A glutamate in a loop of the target, a DNA-binding protein from Sphingomonadales, offers both its side chain and its backbone to a nanobody, and two of the binder's loops converge on it. Nothing here is measured: the structures and every effect on binding are a model's predictions.

Target sequence: MSTQRLTQVEPAVVNKMAAMLKSQKPEVIQNHFGIGLNTWVKLREGKAIRHSVAVRLLQRLQKDELI

Starting nanobody: EVQLVESGGGLVKPGGSLRLSCAASGRTFGIATMAWFRQAPGKEREFVSAIRYDGSTDYADSVKGRFTISRDNAKNSLYLQMNSLRAEDTAVYYCAASFLISLEGYDPSDFYWGQGTLVTVSS

The predicted pose of the binder on its target:
Amino acid sequence: MSTQRLTQVEPAVVNKMAAMLKSQKPEVIQNHFGIGLNTWVKLREGKAIRHSVAVRLLQRLQKDELI
Amino acid sequence: EVQLVESGGGLVKPGGSLRLSCAASGRTFGIATMAWFRQAPGKEREFVSAIRYDGSTDYADSVKGRFTISRDNAKNSLYLQMNSLRAEDTAVYYCAASFLISLEGYDPSDFYWGQGTLVTVSS
């Protein structure tokens, strides 16, 4: 059985995301980035998240021209 | 969107030097990890060097002490200074960028890629 792949999002990307938020309430985070609070906390702590989640997040950020 | 264009490749004798450049376009060059990979004929692309947004660097063991990576965020440019070149360094060199950091090594699938520039080290 394969292990789920984990990856870290560049801290500079996460810092840019944080700067875009008026608040860090779950609904604001979901609305801006399409992720849950637990994922957001992991990102802010520099922890690895599931690779599929990271790729989707980056695709969204690029589509929205935020990165 | 990230677009990457390499230059500076060419023919050089063993022991010689070359400086590769990569011009990047895009809104956020300064927040990505930038890297060089290379691909020799018949082989898979292999990691050469990376420089992170904070300026920290990594090198493959085979190039440590001979190659130096650097970036100029004001010019959206990445460089690779290659000294003491050997025949084994012959390859197409690729500029690459990623917004992801692998937990172990540098995974080629996480990068945006340039077209490559050929470096030939031969007598």

Numbering runs sequentially along each chain, without an antibody scheme. The glutamate, target E10, hydrogen-bonds with binder T33 in CDR1 and pairs backbones with F99 in CDR3. Binder I31, F99 and L100 cover a largely nonpolar target surface, while binder D107 and D110 form salt bridges with target R5. Each candidate carries one or two binder mutations and is compared with the parent sequence, the best design so far.

## Candidate 1: T28S+S98K

T28S+S98K is predicted to render the binder far less potent at binding the target. In the parent, CDR1's T28 rests against target I67, and CDR3's S98 grazes target E10. The candidate has no reliable pose, so the lost methyl group and the bulky new cation both remain possible causes.

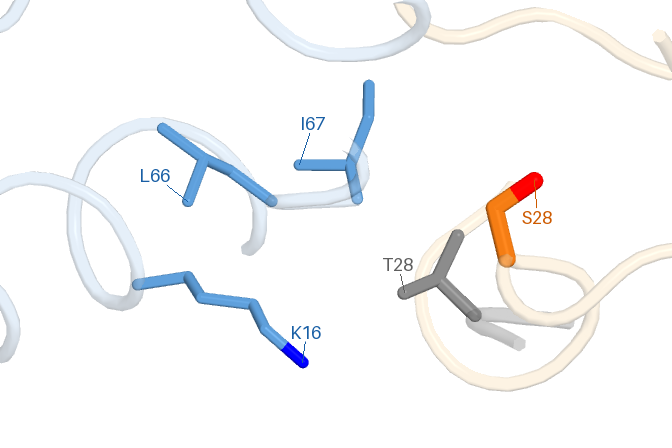
T28S with target K16, L66 and I67; close-ups show the old side chain in gray, the new in orange and target residues in blue. In every panel, a dashed line is a polar contact in that particular model; only those that persist from model to model count as bonds in the text.

## Candidate 2: T28N+D110Q

According to the prediction, T28N+D110Q makes the binder much worse at holding the target. Asparagine is more polar than the threonine lying against target I67, and glutamine lacks the charge that pairs binder D110 with target R5. Either could contribute, but the complex is too uncertain to show new contacts.

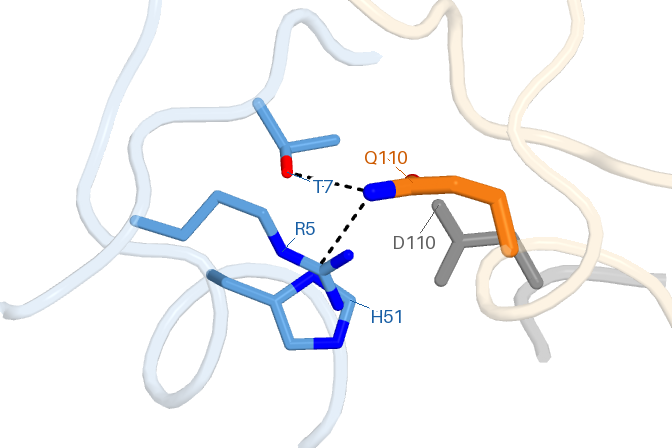
D110Q with target R5, T7 and H51.

## Candidate 3: F99I

Computed binding affinity following F99I turns out far lower. Besides pairing with the backbone of target E10, this CDR3 phenylalanine lies against target V13, L58 and I67. With isoleucine, the binder cannot be placed confidently. A shorter, branched side chain probably fails to span the patch, although it is also hydrophobic.

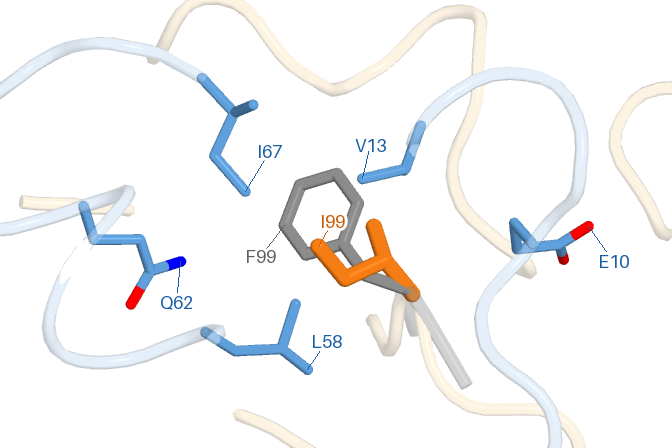
F99I with target E10, V13, L58, Q62 and I67.

## Candidate 4: R27P+T33D

Variant R27P+T33D behaves in the model as a severely compromised binder. In the parent's CDR1, R27 only brushes target E65, whereas T33 hydrogen-bonds to target E10. No dependable pose emerges. Aspartate may repel the glutamate, and proline may distort the loop.

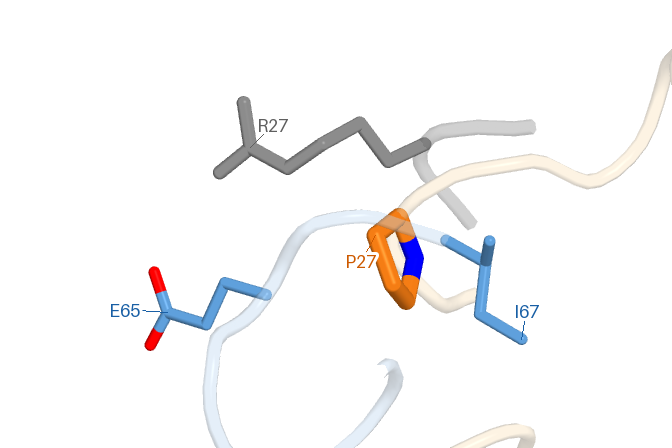
R27P with target E65 and I67.

## Candidate 5: I31M

With I31M in place, the binder is expected to bind the target more tightly. This CDR1 position contacts target A12, V13 and I67 both before and after. Since the partners are unchanged, the gain may reflect how flexible, unbranched methionine settles among them. I31M enters the parent sequence.

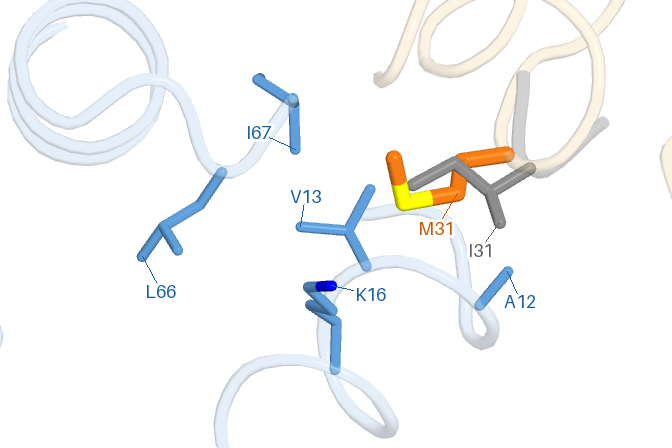
I31M with target A12, V13, K16, L66 and I67.

## Candidate 6: D110Q

Predicted binding with D110Q worsens. The CDR3 aspartate makes a salt bridge with target R5 and a hydrogen bond to target H51; neutral glutamine keeps only a glancing contact with H51. Binder T28 picks up packing against target I67, apparently too little to compensate.

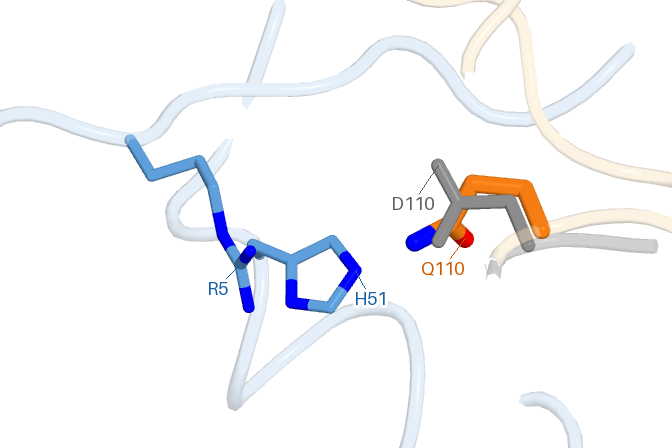
D110Q with target R5 and H51.

## Candidate 7: M31K

M31K renders the modelled binder far less potent at binding the target. Methionine covers target A12, V13 and I67, whereas the lysine variant finds no convincing pose. Lysine is also long and flexible, so its charge is the likely problem, on a nonpolar patch close to target K16.

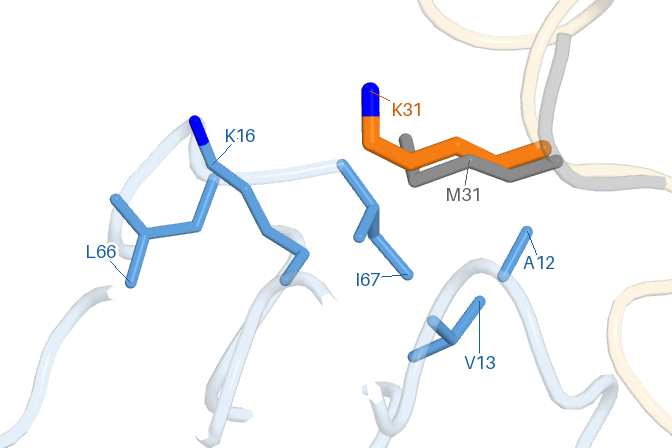
M31K with target A12, V13, K16, L66 and I67.

## Candidate 8: M31I+D110S

According to the prediction, M31I+D110S makes the binder worse at holding the target. Isoleucine retains target A12, V13 and I67, but serine merely skims target R5 and H51, while neighbouring binder S109 gains a hydrogen bond to R5. Undoing the methionine and losing the salt bridge plausibly both contribute.

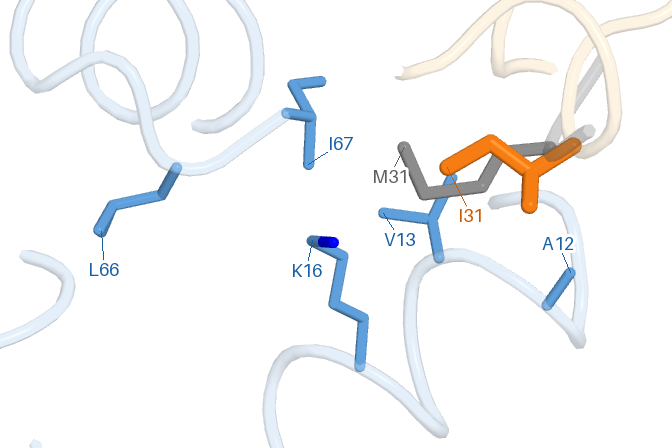
M31I with target A12, V13, K16, L66 and I67.

## Candidate 9: I101Y+D110A

Modelled affinity following I101Y+D110A turns out much lower. At CDR3 position 101, tyrosine preserves the backbone hydrogen bonds to target T7 and Q8, and extends packing beyond target Q8 and E10 to V9 and P11. Alanine, however, lets go of target R5 and H51. Broader contact does not rescue the pair, and the tyrosine's own effect is unresolved.

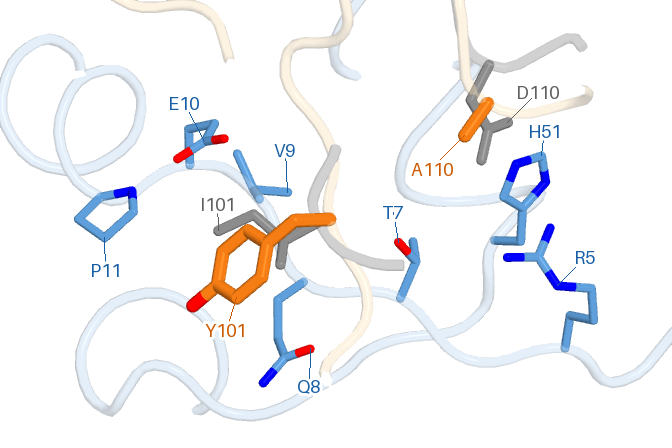
I101Y+D110A with target R5, T7 through P11, and H51.

## Candidate 10: S102G

Variant S102G is predicted to behave about the same as the parent sequence. Serine and glycine alike sit at the edge of contact with target T7, suggesting that this CDR3 hydroxyl contributes little. The parent keeps its serine.

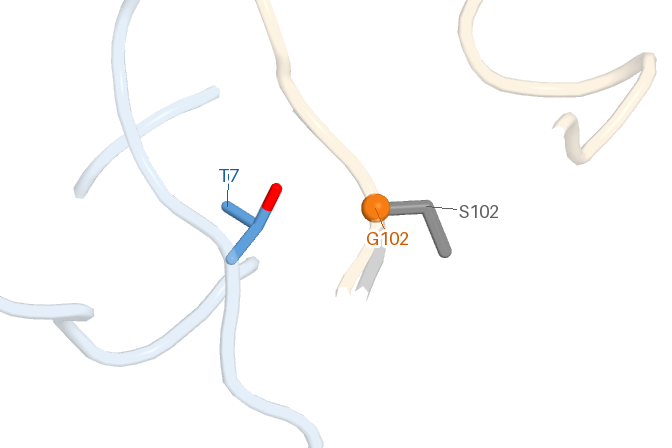
S102G with target T7.

## Candidate 11: I101Y+Y112N

Once I101Y+Y112N is introduced, the binder is expected to bind more loosely. Y101 keeps its backbone bonds but here packs only against target Q8. At the end of CDR3, asparagine loses Y112's hydrogen bond and packing with target Q62, probably for lack of reach. Target E10 gains a salt bridge with binder R52 and loses its bond to the backbone of binder T33. Neither mutation can be blamed alone.

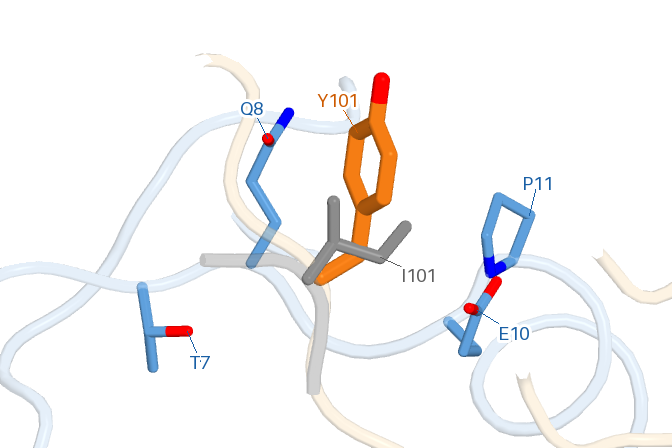
I101Y with target T7, Q8, E10 and P11.

## Candidate 12: Y106S

Computed binding with Y106S worsens. Neither residue at this CDR3 position touches the target consistently, so contacts do not explain the result. The ring may help support the loop's shape.

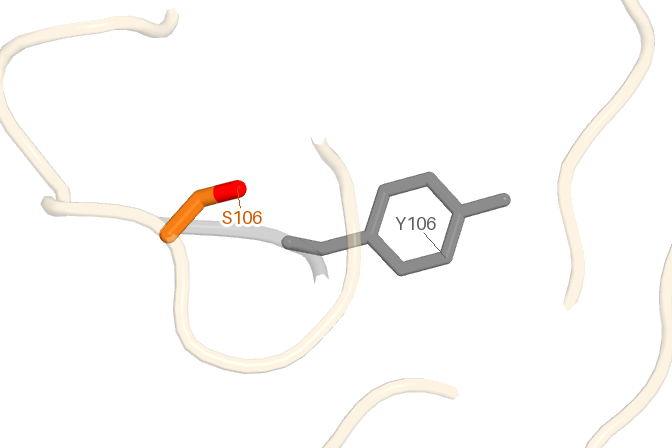
Y106S, with no target residue near enough to draw.

## Candidate 13: L103M+D107Y

L103M+D107Y is predicted to render the binder far more potent at binding the target. In CDR3, L103 brushes target L6 and A48, while methionine makes no lasting contact. Position 107 exchanges its salt bridge with target R5 for packing against it. An aromatic ring can lie favorably along an arginine, and binder D110 still supplies a countercharge. That is a plausible explanation, though neither mutation is tested alone. Both join the parent sequence.

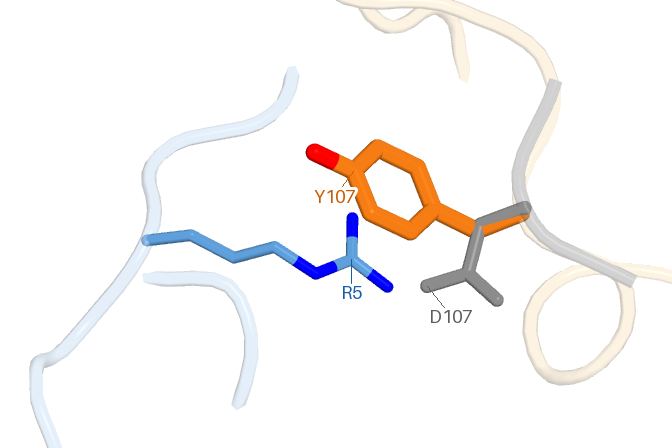
D107Y with target R5.

## Candidate 14: Y53M

According to the prediction, Y53M makes the binder better at holding the target. CDR2's Y53 lies against target P11 and A12 in the starting design but has no stable contact in the current parent. Methionine lightly touches target E10 and A12, while binder R27 comes near the like charge of target K16. These contacts do not clearly explain the gain. Y53M is carried forward.

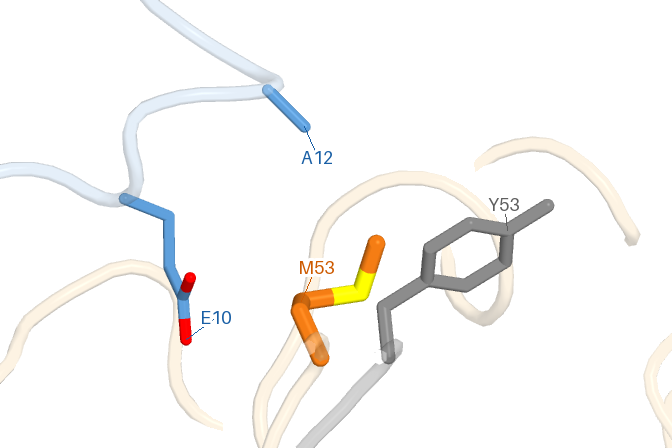
Y53M with target E10 and A12.

## Candidate 15: R27L+L100A

Predicted affinity following R27L+L100A turns out far lower. Leucine at 27 removes the charge near target K16, but gives up a hydrogen bond to the backbone of target E65 and most contact with I67. In CDR3, L100 reaches target T7, V9 and L58, whereas alanine reaches only V9. Binder T33 and I101 also lose backbone hydrogen bonds, suggesting a wider loosening that new contacts elsewhere do not offset.

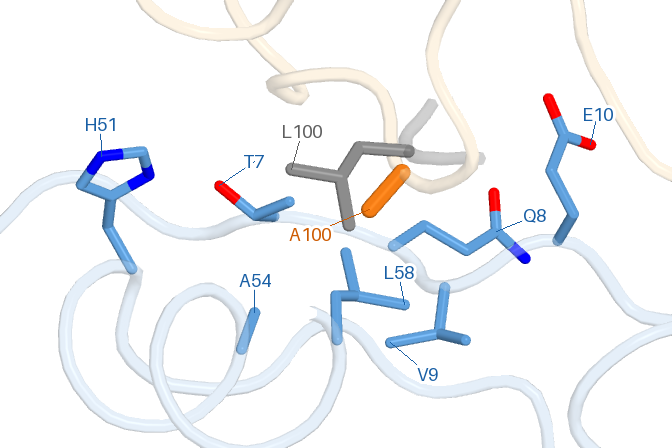
L100A with target T7 through E10, H51, A54 and L58.

## Candidate 16: A32R

Variant A32R behaves in the model as a much weaker binder. The small CDR1 alanine scarcely meets target E10. Arginine reaches target Q62 for a hydrogen bond, but binder M31 loses its packing with target V13 and I67, and binder R27 with I67. Accommodating the large side chain seems to pull CDR1 off the nonpolar patch.

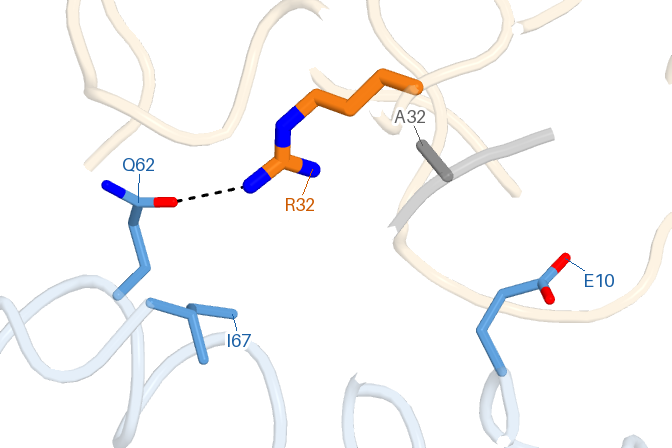
A32R with target E10, Q62 and I67.

## Candidate 17: M31I

With M31I in place, the binder is expected to bind far more loosely. In this parent, methionine reaches target K16 as well as A12, V13 and I67; isoleucine keeps all but K16. The result agrees with candidate 5 and suggests that methionine's length and flexibility suit this surface.

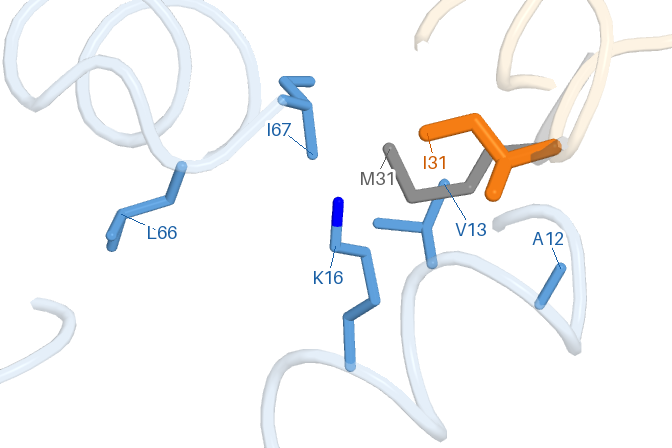
M31I with target A12, V13, K16, L66 and I67.

## Candidate 18: D110Q

Modelled binding with D110Q worsens sharply. The salt bridge to target R5 and hydrogen bond to H51 both disappear, though binder L100 gains contact with target A54. The penalty exceeds that in candidate 6, perhaps because binder position 107 no longer offers the arginine another carboxylate.

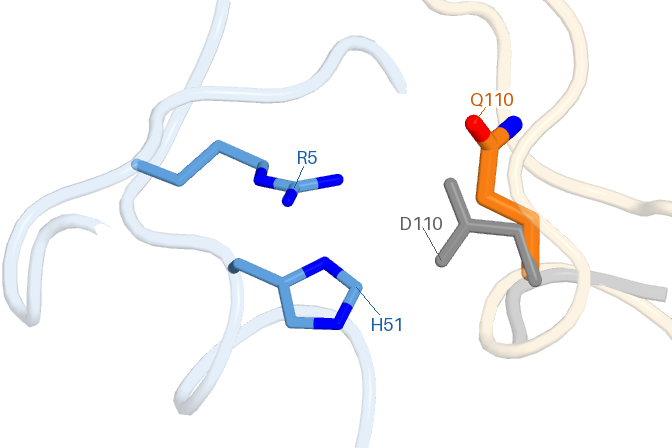
D110Q with target R5 and H51.

## What the target asks of a binder

The best design is candidate 14, which carries I31M+Y53M+L103M+D107Y. It is predicted to bind far better than the starting nanobody, with a confidently modelled interface.

Final sequence: EVQLVESGGGLVKPGGSLRLSCAASGRTFGMATMAWFRQAPGKEREFVSAIRMDGSTDYADSVKGRFTISRDNAKNSLYLQMNSLRAEDTAVYYCAASFLISMEGYYPSDFYWGQGTLVTVSS

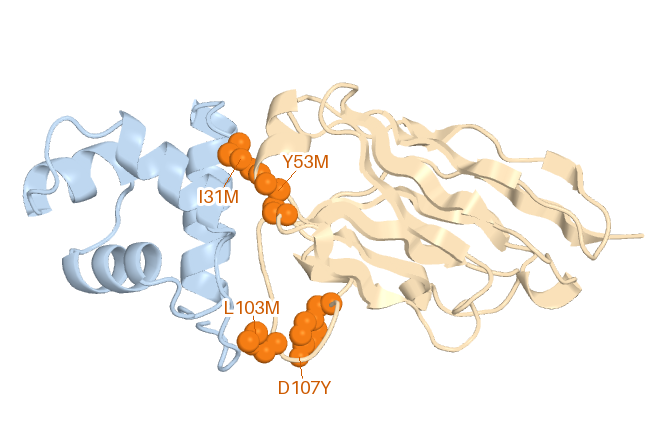
The final complex, with the target pale blue, the binder pale orange and side chains that differ from the start as orange spheres.

The predictions favor a binder that pairs backbones with the target's loop at Q8 and E10, through binder I101 and F99, and offers E10 a neutral hydrogen-bonding partner, T33. On the nonpolar target surface formed by V9, A12, V13, L58 and I67, shape appears to matter along with hydrophobicity: phenylalanine at binder position 99 and methionine at 31 each outperform isoleucine. Binder L100 adds packing, and Y112 reaches target Q62, although both are changed only in paired mutations.

Around target R5 and H51, the predictions favor aspartate at binder position 110. Tyrosine at 107 is favored in combination with methionine at 103. At the binder's periphery, methionine is preferred to tyrosine at 53, and Y106 is worth keeping despite its lack of steady contact.

The changes to avoid, by these predictions, are lysine at 31, a bulky arginine at 32, loss of the ring at 99 and loss of the negative charge at 110. An acid at 33 and a shortened side chain at 100 or 112 are also suspect, on the weaker evidence of paired mutations.